Client: A tyrosine sits among charged and hydrophobic side chains on a helical face of bacterial taurine–pyruvate aminotransferase. What does a nanobody need there?

Target: MACAVALANIQIIQSQNLVGHVHDDVGPYLAEAYALLGEHPLVGAAETCGLMGALLLVQDKAKLTPFDAAVGIGMVCRGHCFANGLIMRAVGNRMIIAPPLVITRRQIDEMVALIRRCLDLTLADVRRNGWDR

Starting nanobody: QVQLVESGGGLVQAGGSLRLSCAASESISSLDAMGWFRQAPGPEREFVATILWDGGTTYYRNSVKGRFTISRDNAKNTVYLQMNNMKPEDTAVYYCAAGEYFFSVVYGRPDYWGQGTQVTVSS

Backbone model:
Amino acid sequence: MACAVALANIQIIQSQNLVGHVHDDVGPYLAEAYALLGEHPLVGAAETCGLMGALLLVQDKAKLTPFDAAVGIGMVCRGHCFANGLIMRAVGNRMIIAPPLVITRRQIDEMVALIRRCLDLTLADVRRNGWDR
Amino acid sequence: QVQLVESGGGLVQAGGSLRLSCAASESISSLDAMGWFRQAPGPEREFVATILWDGGTTYYRNSVKGRFTISRDNAKNTVYLQMNNMKPEDTAVYYCAAGEYFFSVVYGRPDYWGQGTQVTVSS
Repeated sequence: MACAVALANIQIIQSQNLVGHVHDDVGPYLAEAYALLGEHPLVGAAETCGLMGALLLVQDKAKLTPFDAAVGIGMVCRGHCFANGLIMRAVGNRMIIAPPLVITRRQIDEMVALIRRCLDLTLADVRRNGWDR
Repeated sequence: QVQLVESGGGLVQAGGSLRLSCAASESISSLDAMGWFRQAPGPEREFVATILWDGGTTYYRNSVKGRFTISRDNAKNTVYLQMNNMKPEDTAVYYCAAGEYFFSVVYGRPDYWGQGTQVTVSS
């Protein structure tokens, strides 16, 4: 049973050219979009590999000063993402997202817009609570 | 075939304001992202601002953030750039741009360019 499901998944990947789609189209497009997220005041690093994206959230961008672990900044940002319909994983001070292989450029535009909105809401929390001091 | 026509350029004193308009020649339902670029004397056309079809998703060059506001009226197929607190370094030819994908436009790869309109900021 497991072998039949694995063969069906491999056939779907090949027939839809999903490797080419990710490598030649949406992967590079996501990398361009994520690079601009790196300009956000909370973002110390923005990195992609294929369709996996990661943002490192920092207290001081110039010095890459981490937030105090007690703040739980990744979970604060995750809370905003959840409230706005974006499911992501918080690992310490990092936000990690892996969209499906079939994602389109238009869906990347929408996803990154949501990420930026959630970063803005998180930044507002940081300033309100004095976590940037 | 979509044509983009800019208007509202001209001379303004430092600290003043101008509003640019860019009208598309026909329905732009396939032009999901619209934006503005500028070119001062020199070879490079510089990104200024981009707005997505939803009217709320925007991205600005850092040097204009807080001073410039991009907006769009989809019913009129028109995008606007409100430029406040203008500085001499804002002097340039301003180009309207439009394309299907937001980040393609941001990175200077739109499907359509306008002809440009001159903006001059005197000190």

Consultant: That is target Y29, near L36, acidic E32 and D109, and basic R105 and R106. Numbering is sequential along each chain, not by antibody convention. All structures and binding effects here are computed, not observed.

Client: Binder F102 packs against target D109 and makes backbone hydrogen bonds to it and Y29; binder V105 has no steady contact. Does F102->L + V105->P strengthen, weaken or preserve binding?

Consultant: Weakens it greatly, by this estimate, and no reliable pose emerges. Proline may distort CDR3, but this design cannot separate the substitutions.

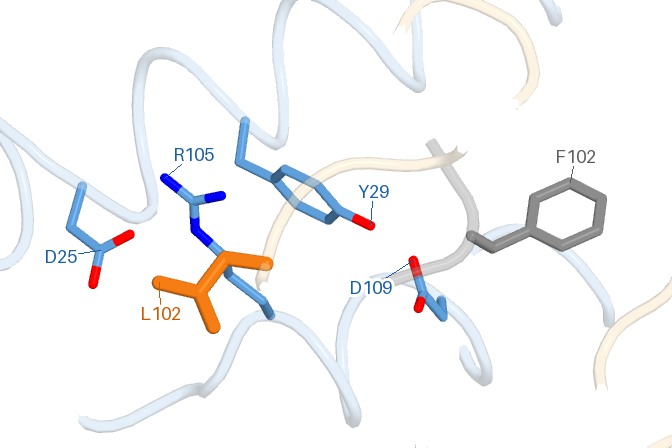
F102->L overlaid on the earlier pose, with the old side chain gray, the new orange, and target D25, Y29, R105 and D109 blue. Dashes in these pictures mark polar contacts in a single prediction; the discussion ignores those that don't recur across predictions.

Client: Binder Y107 lies against target E32 and L36, hydrogen-bonding to E32's backbone. Is Y107->L a help, a hindrance or neither?

Consultant: Neither, as predicted. Leucine touches both residues, suggesting the hydrogen bond is dispensable.

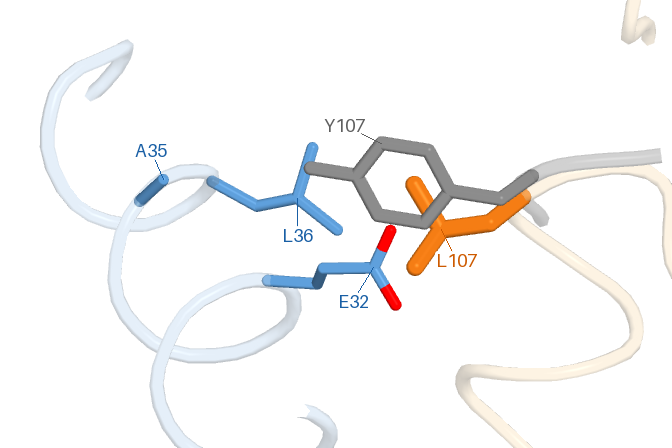
Y107->L beside target E32, A35 and L36.

Client: True or false: with Y107->F, the nanobody binds less well.

Consultant: False; predicted binding is about the same. Phenylalanine keeps that packing without the hydroxyl. The start remains the best design so far.

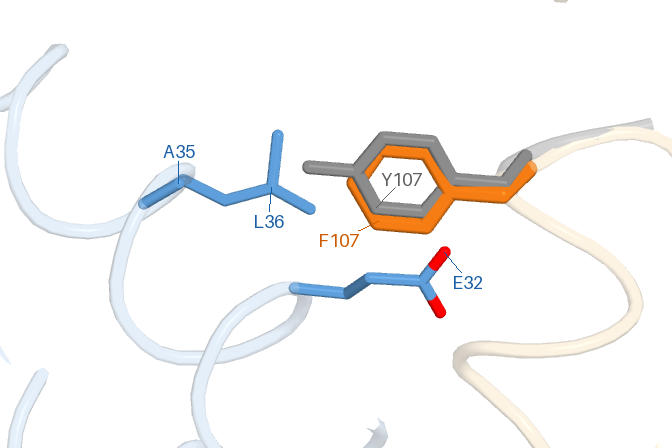
Y107->F beside target E32, A35 and L36.

Client: Binder S104 only grazes target Y29 and R105. Does F102->L + S104->E make the nanobody stickier?

Consultant: Yes, stickier in the model, and both carry forward. L102 keeps phenylalanine's contacts, while E104 forms a salt bridge with target R105, despite nearby acidic E32. That bridge plausibly helps, though neither substitution is isolated. Proline now looks the likelier cause of the earlier failure.

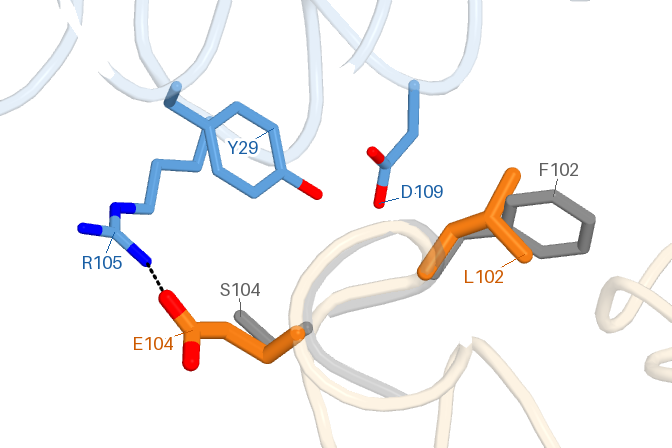
F102->L + S104->E with target Y29, R105 and D109.

Client: In CDR2, T57 rests on target A113. Is T57->I favourable or unfavourable?

Consultant: Neither; the prediction looks neutral. Isoleucine meets the same alanine, apparently adding little, so threonine stays.

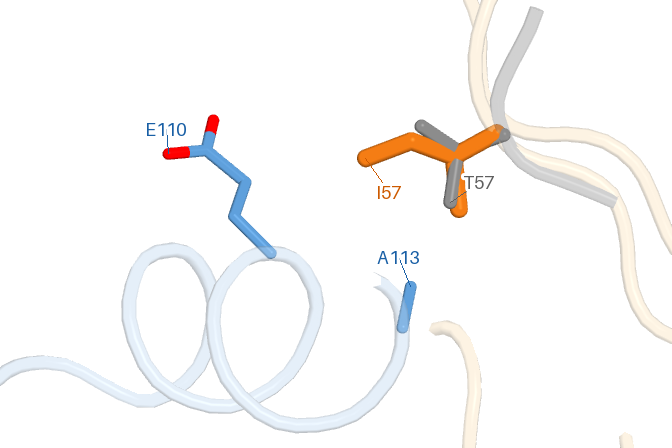
T57->I near target E110 and A113, with the old binder overlaid on the new pose.

Client: Binder Y107 still covers target E32 and L36. Does Y107->N cost us anything?

Consultant: Yes, much predicted binding is lost. Asparagine hydrogen-bonds to E32, but both it and binder Y59 lose the packing against L36. A polar bond seems a poor replacement for nonpolar contact.

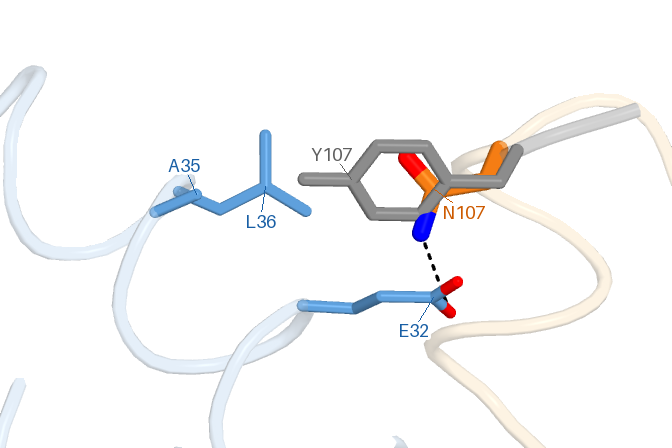
Y107->N beside target E32, A35 and L36.

Client: What is your best estimate for Y107->K, replacing that same tyrosine?

Consultant: It strengthens predicted binding and carries forward. Lysine lies against target L36, probably through its hydrocarbon stem, with no salt bridge to E32. Framework hydrogen bonds also appear and may contribute: binder Y60 to target R116, and binder N62 to target E39 and R116.

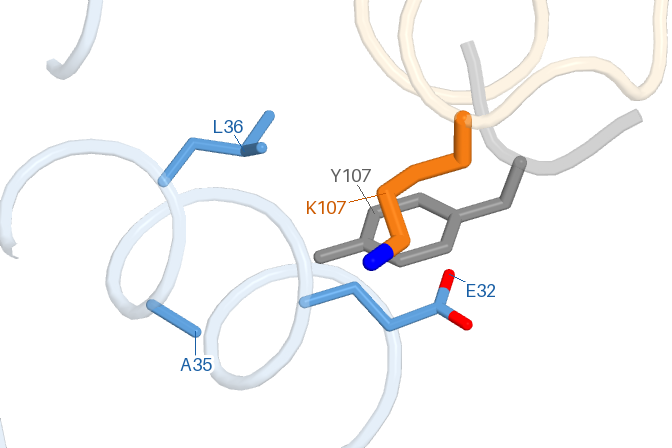
Y107->K beside target E32, A35 and L36.

Client: Binder V106 also sits against target L36. Your verdict on V106->L?

Consultant: A large hindrance, as modelled. Leucine hardly reaches L36, the pose shifts, and those framework bonds disappear. The longer side chain probably fits badly.

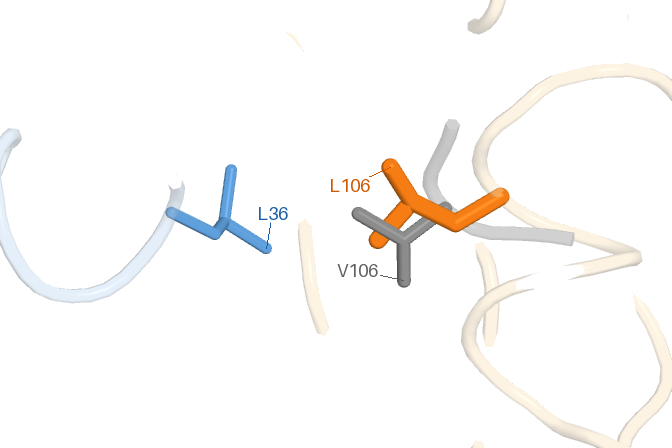
V106->L beside target L36.

Client: Binder L52 touches target R106. Binder F103 nestles among target Y29, A33, L36, D109 and V112. True or false: L52->W + F103->R binds less well than the best design so far.

Consultant: True, far less well by prediction, with no dependable pose. Burying arginine in a largely hydrophobic pocket is probably costly, although tryptophan's bulk could also be responsible.

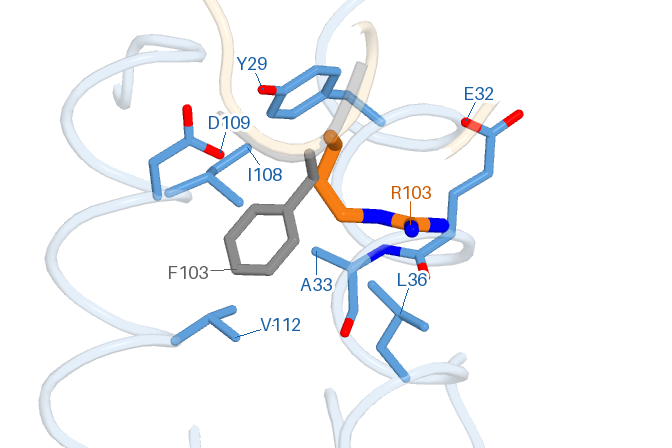
F103->R amid target Y29, E32, A33, L36, I108, D109 and V112.

Client: L31 in CDR1 makes no lasting target contact. Does L31->I make the nanobody stickier?

Consultant: No, it is predicted to be less sticky. Isoleucine makes none either, so the contacts don't explain the loss.

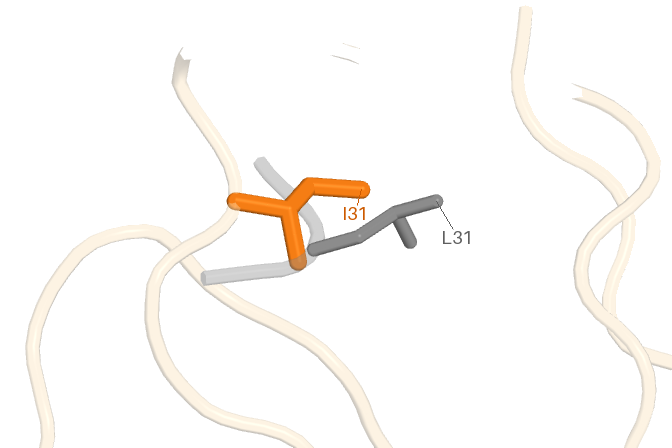
L31->I, with no target residue close enough to draw.

Client: Binder Y101 leans on target Y29 and R105. State whether Y101->Q is favourable or unfavourable.

Consultant: Strongly unfavourable in the prediction, and the pose becomes uncertain. Glutamine presumably cannot replace the ring's broad packing surface.

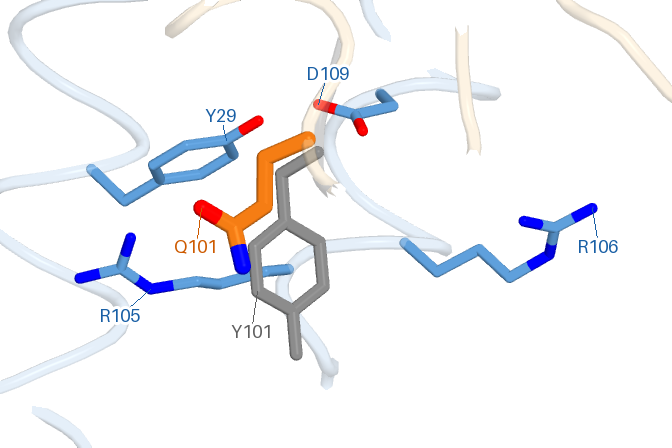
Y101->Q with target Y29, R105, R106 and D109.

Client: Does L52->S cost anything, given that leucine's contact with target R106?

Consultant: Yes, a great deal of computed binding. Serine loses the contact, and the bonds from binder Y60 and N62 go too. Leucine may brace CDR2 against the arginine.

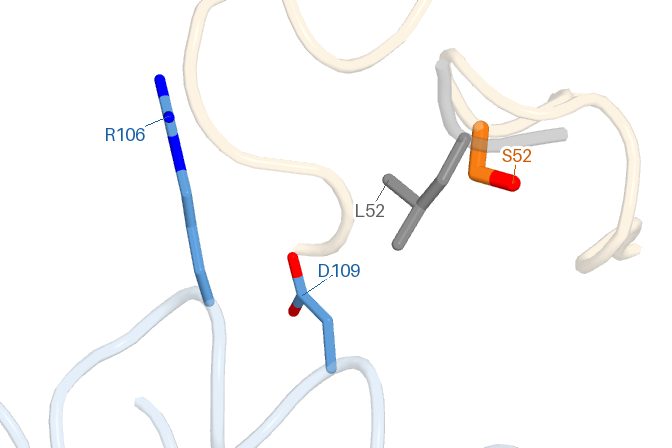
L52->S near target R106 and D109.

Client: Binder E104 pairs with target R105 but lies near target E32. Does E104->L strengthen, weaken or preserve binding?

Consultant: Weakens it sharply, by this estimate. Leucine packs against target Y29 but gives up the salt bridge, which apparently outweighs any repulsion from E32.

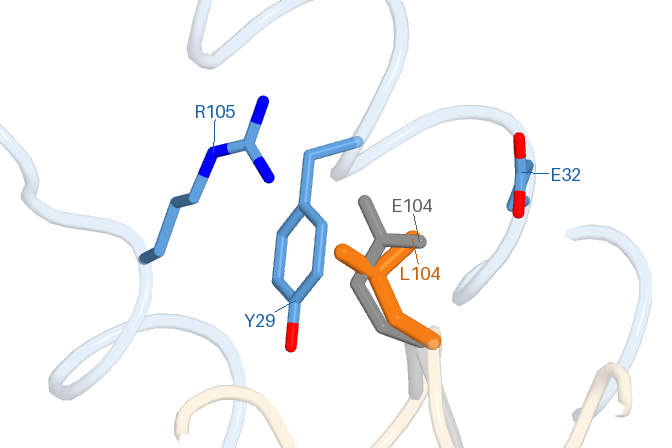
E104->L with target Y29, E32 and R105.

Client: Binder K107 touches target L36. Is K107->L a help or a hindrance?

Consultant: A predicted help, and it carries forward. Leucine contacts both target E32 and L36, while binder E104 gains packing against Y29 and no longer crowds E32. Leucine merely matched tyrosine in the starting design, so its value seems to depend on the neighbouring substitutions.

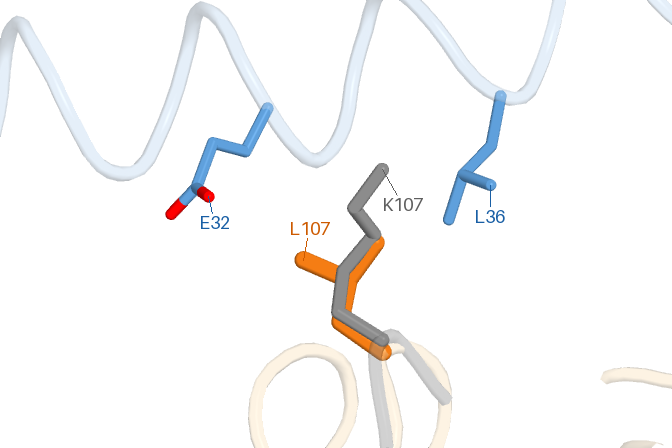
K107->L beside target E32 and L36.

Client: Binder L102 rests against target D109 and bonds to it through the backbone. True or false: L102->E binds less well.

Consultant: True; expected binding falls steeply, and no trustworthy pose remains. Glutamate beside aspartate probably brings charge repulsion.

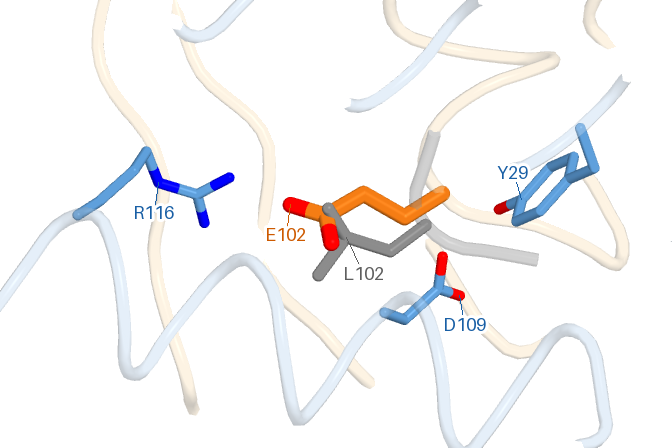
L102->E with target Y29, D109 and R116.

Client: Binder D32 forms a salt bridge with target R106. Does D32->E make it stickier?

Consultant: No, about equally sticky as modelled. Glutamate keeps the bridge and adds packing against R106, but the charge seems to be what matters. Aspartate stays.

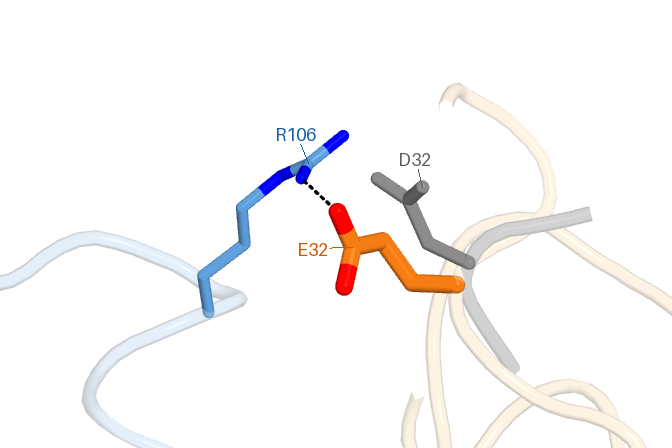
Binder D32->E beside target R106.

Client: Binder T57 now only brushes target D109, E110 and A113. Is T57->S favourable or unfavourable?

Consultant: Unfavourable, by prediction. Serine skims target A113 and R117; such faint contacts don't explain the decline.

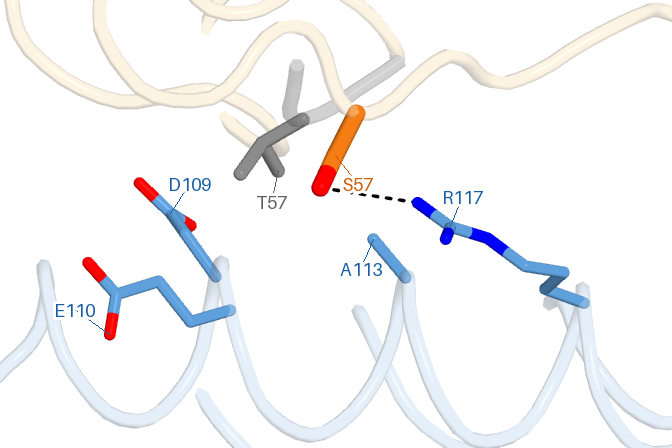
T57->S near target D109, E110, A113 and R117.

Client: Which design is best overall?

Consultant: The one with F102->L + S104->E + Y107->L, all in CDR3. It is predicted to bind far better than the start, with a confidently modelled interface.

Its sequence: QVQLVESGGGLVQAGGSLRLSCAASESISSLDAMGWFRQAPGPEREFVATILWDGGTTYYRNSVKGRFTISRDNAKNTVYLQMNNMKPEDTAVYYCAAGEYLFEVVLGRPDYWGQGTQVTVSS

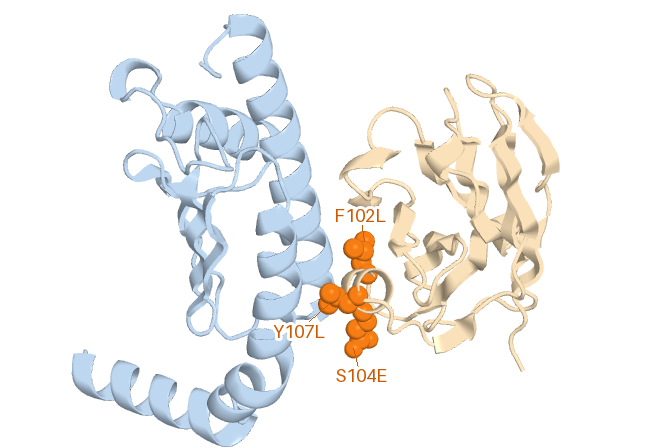
The whole final complex, target pale blue and binder pale orange, with side chains that differ from the start as orange spheres.

Client: What does this target want from a binder?

Consultant: The predictions favour a hydrophobic CDR3 core. Binder Y101 lays a ring against target Y29 and R105, and binder F103 fills the pocket between target Y29, L36 and V112. Compact V106 and nonpolar L107 cover target L36, while uncharged L102 meets target D109.

Around that core, they favour complementary charges: binder E104 with target R105, binder D32 with target R106, and binder R109 with target E32, although that last pair is never varied. They also favour keeping binder L31, L52 and T57, along with the framework bonds to target E39 and R116.

On the binder, they disfavour an acid at 102, glutamine at 101, leucine at 104 or 106, asparagine at 107, and serine at 52 or 57. Proline at 105, arginine at 103 and tryptophan at 52 are suspect, but each appears only alongside another substitution.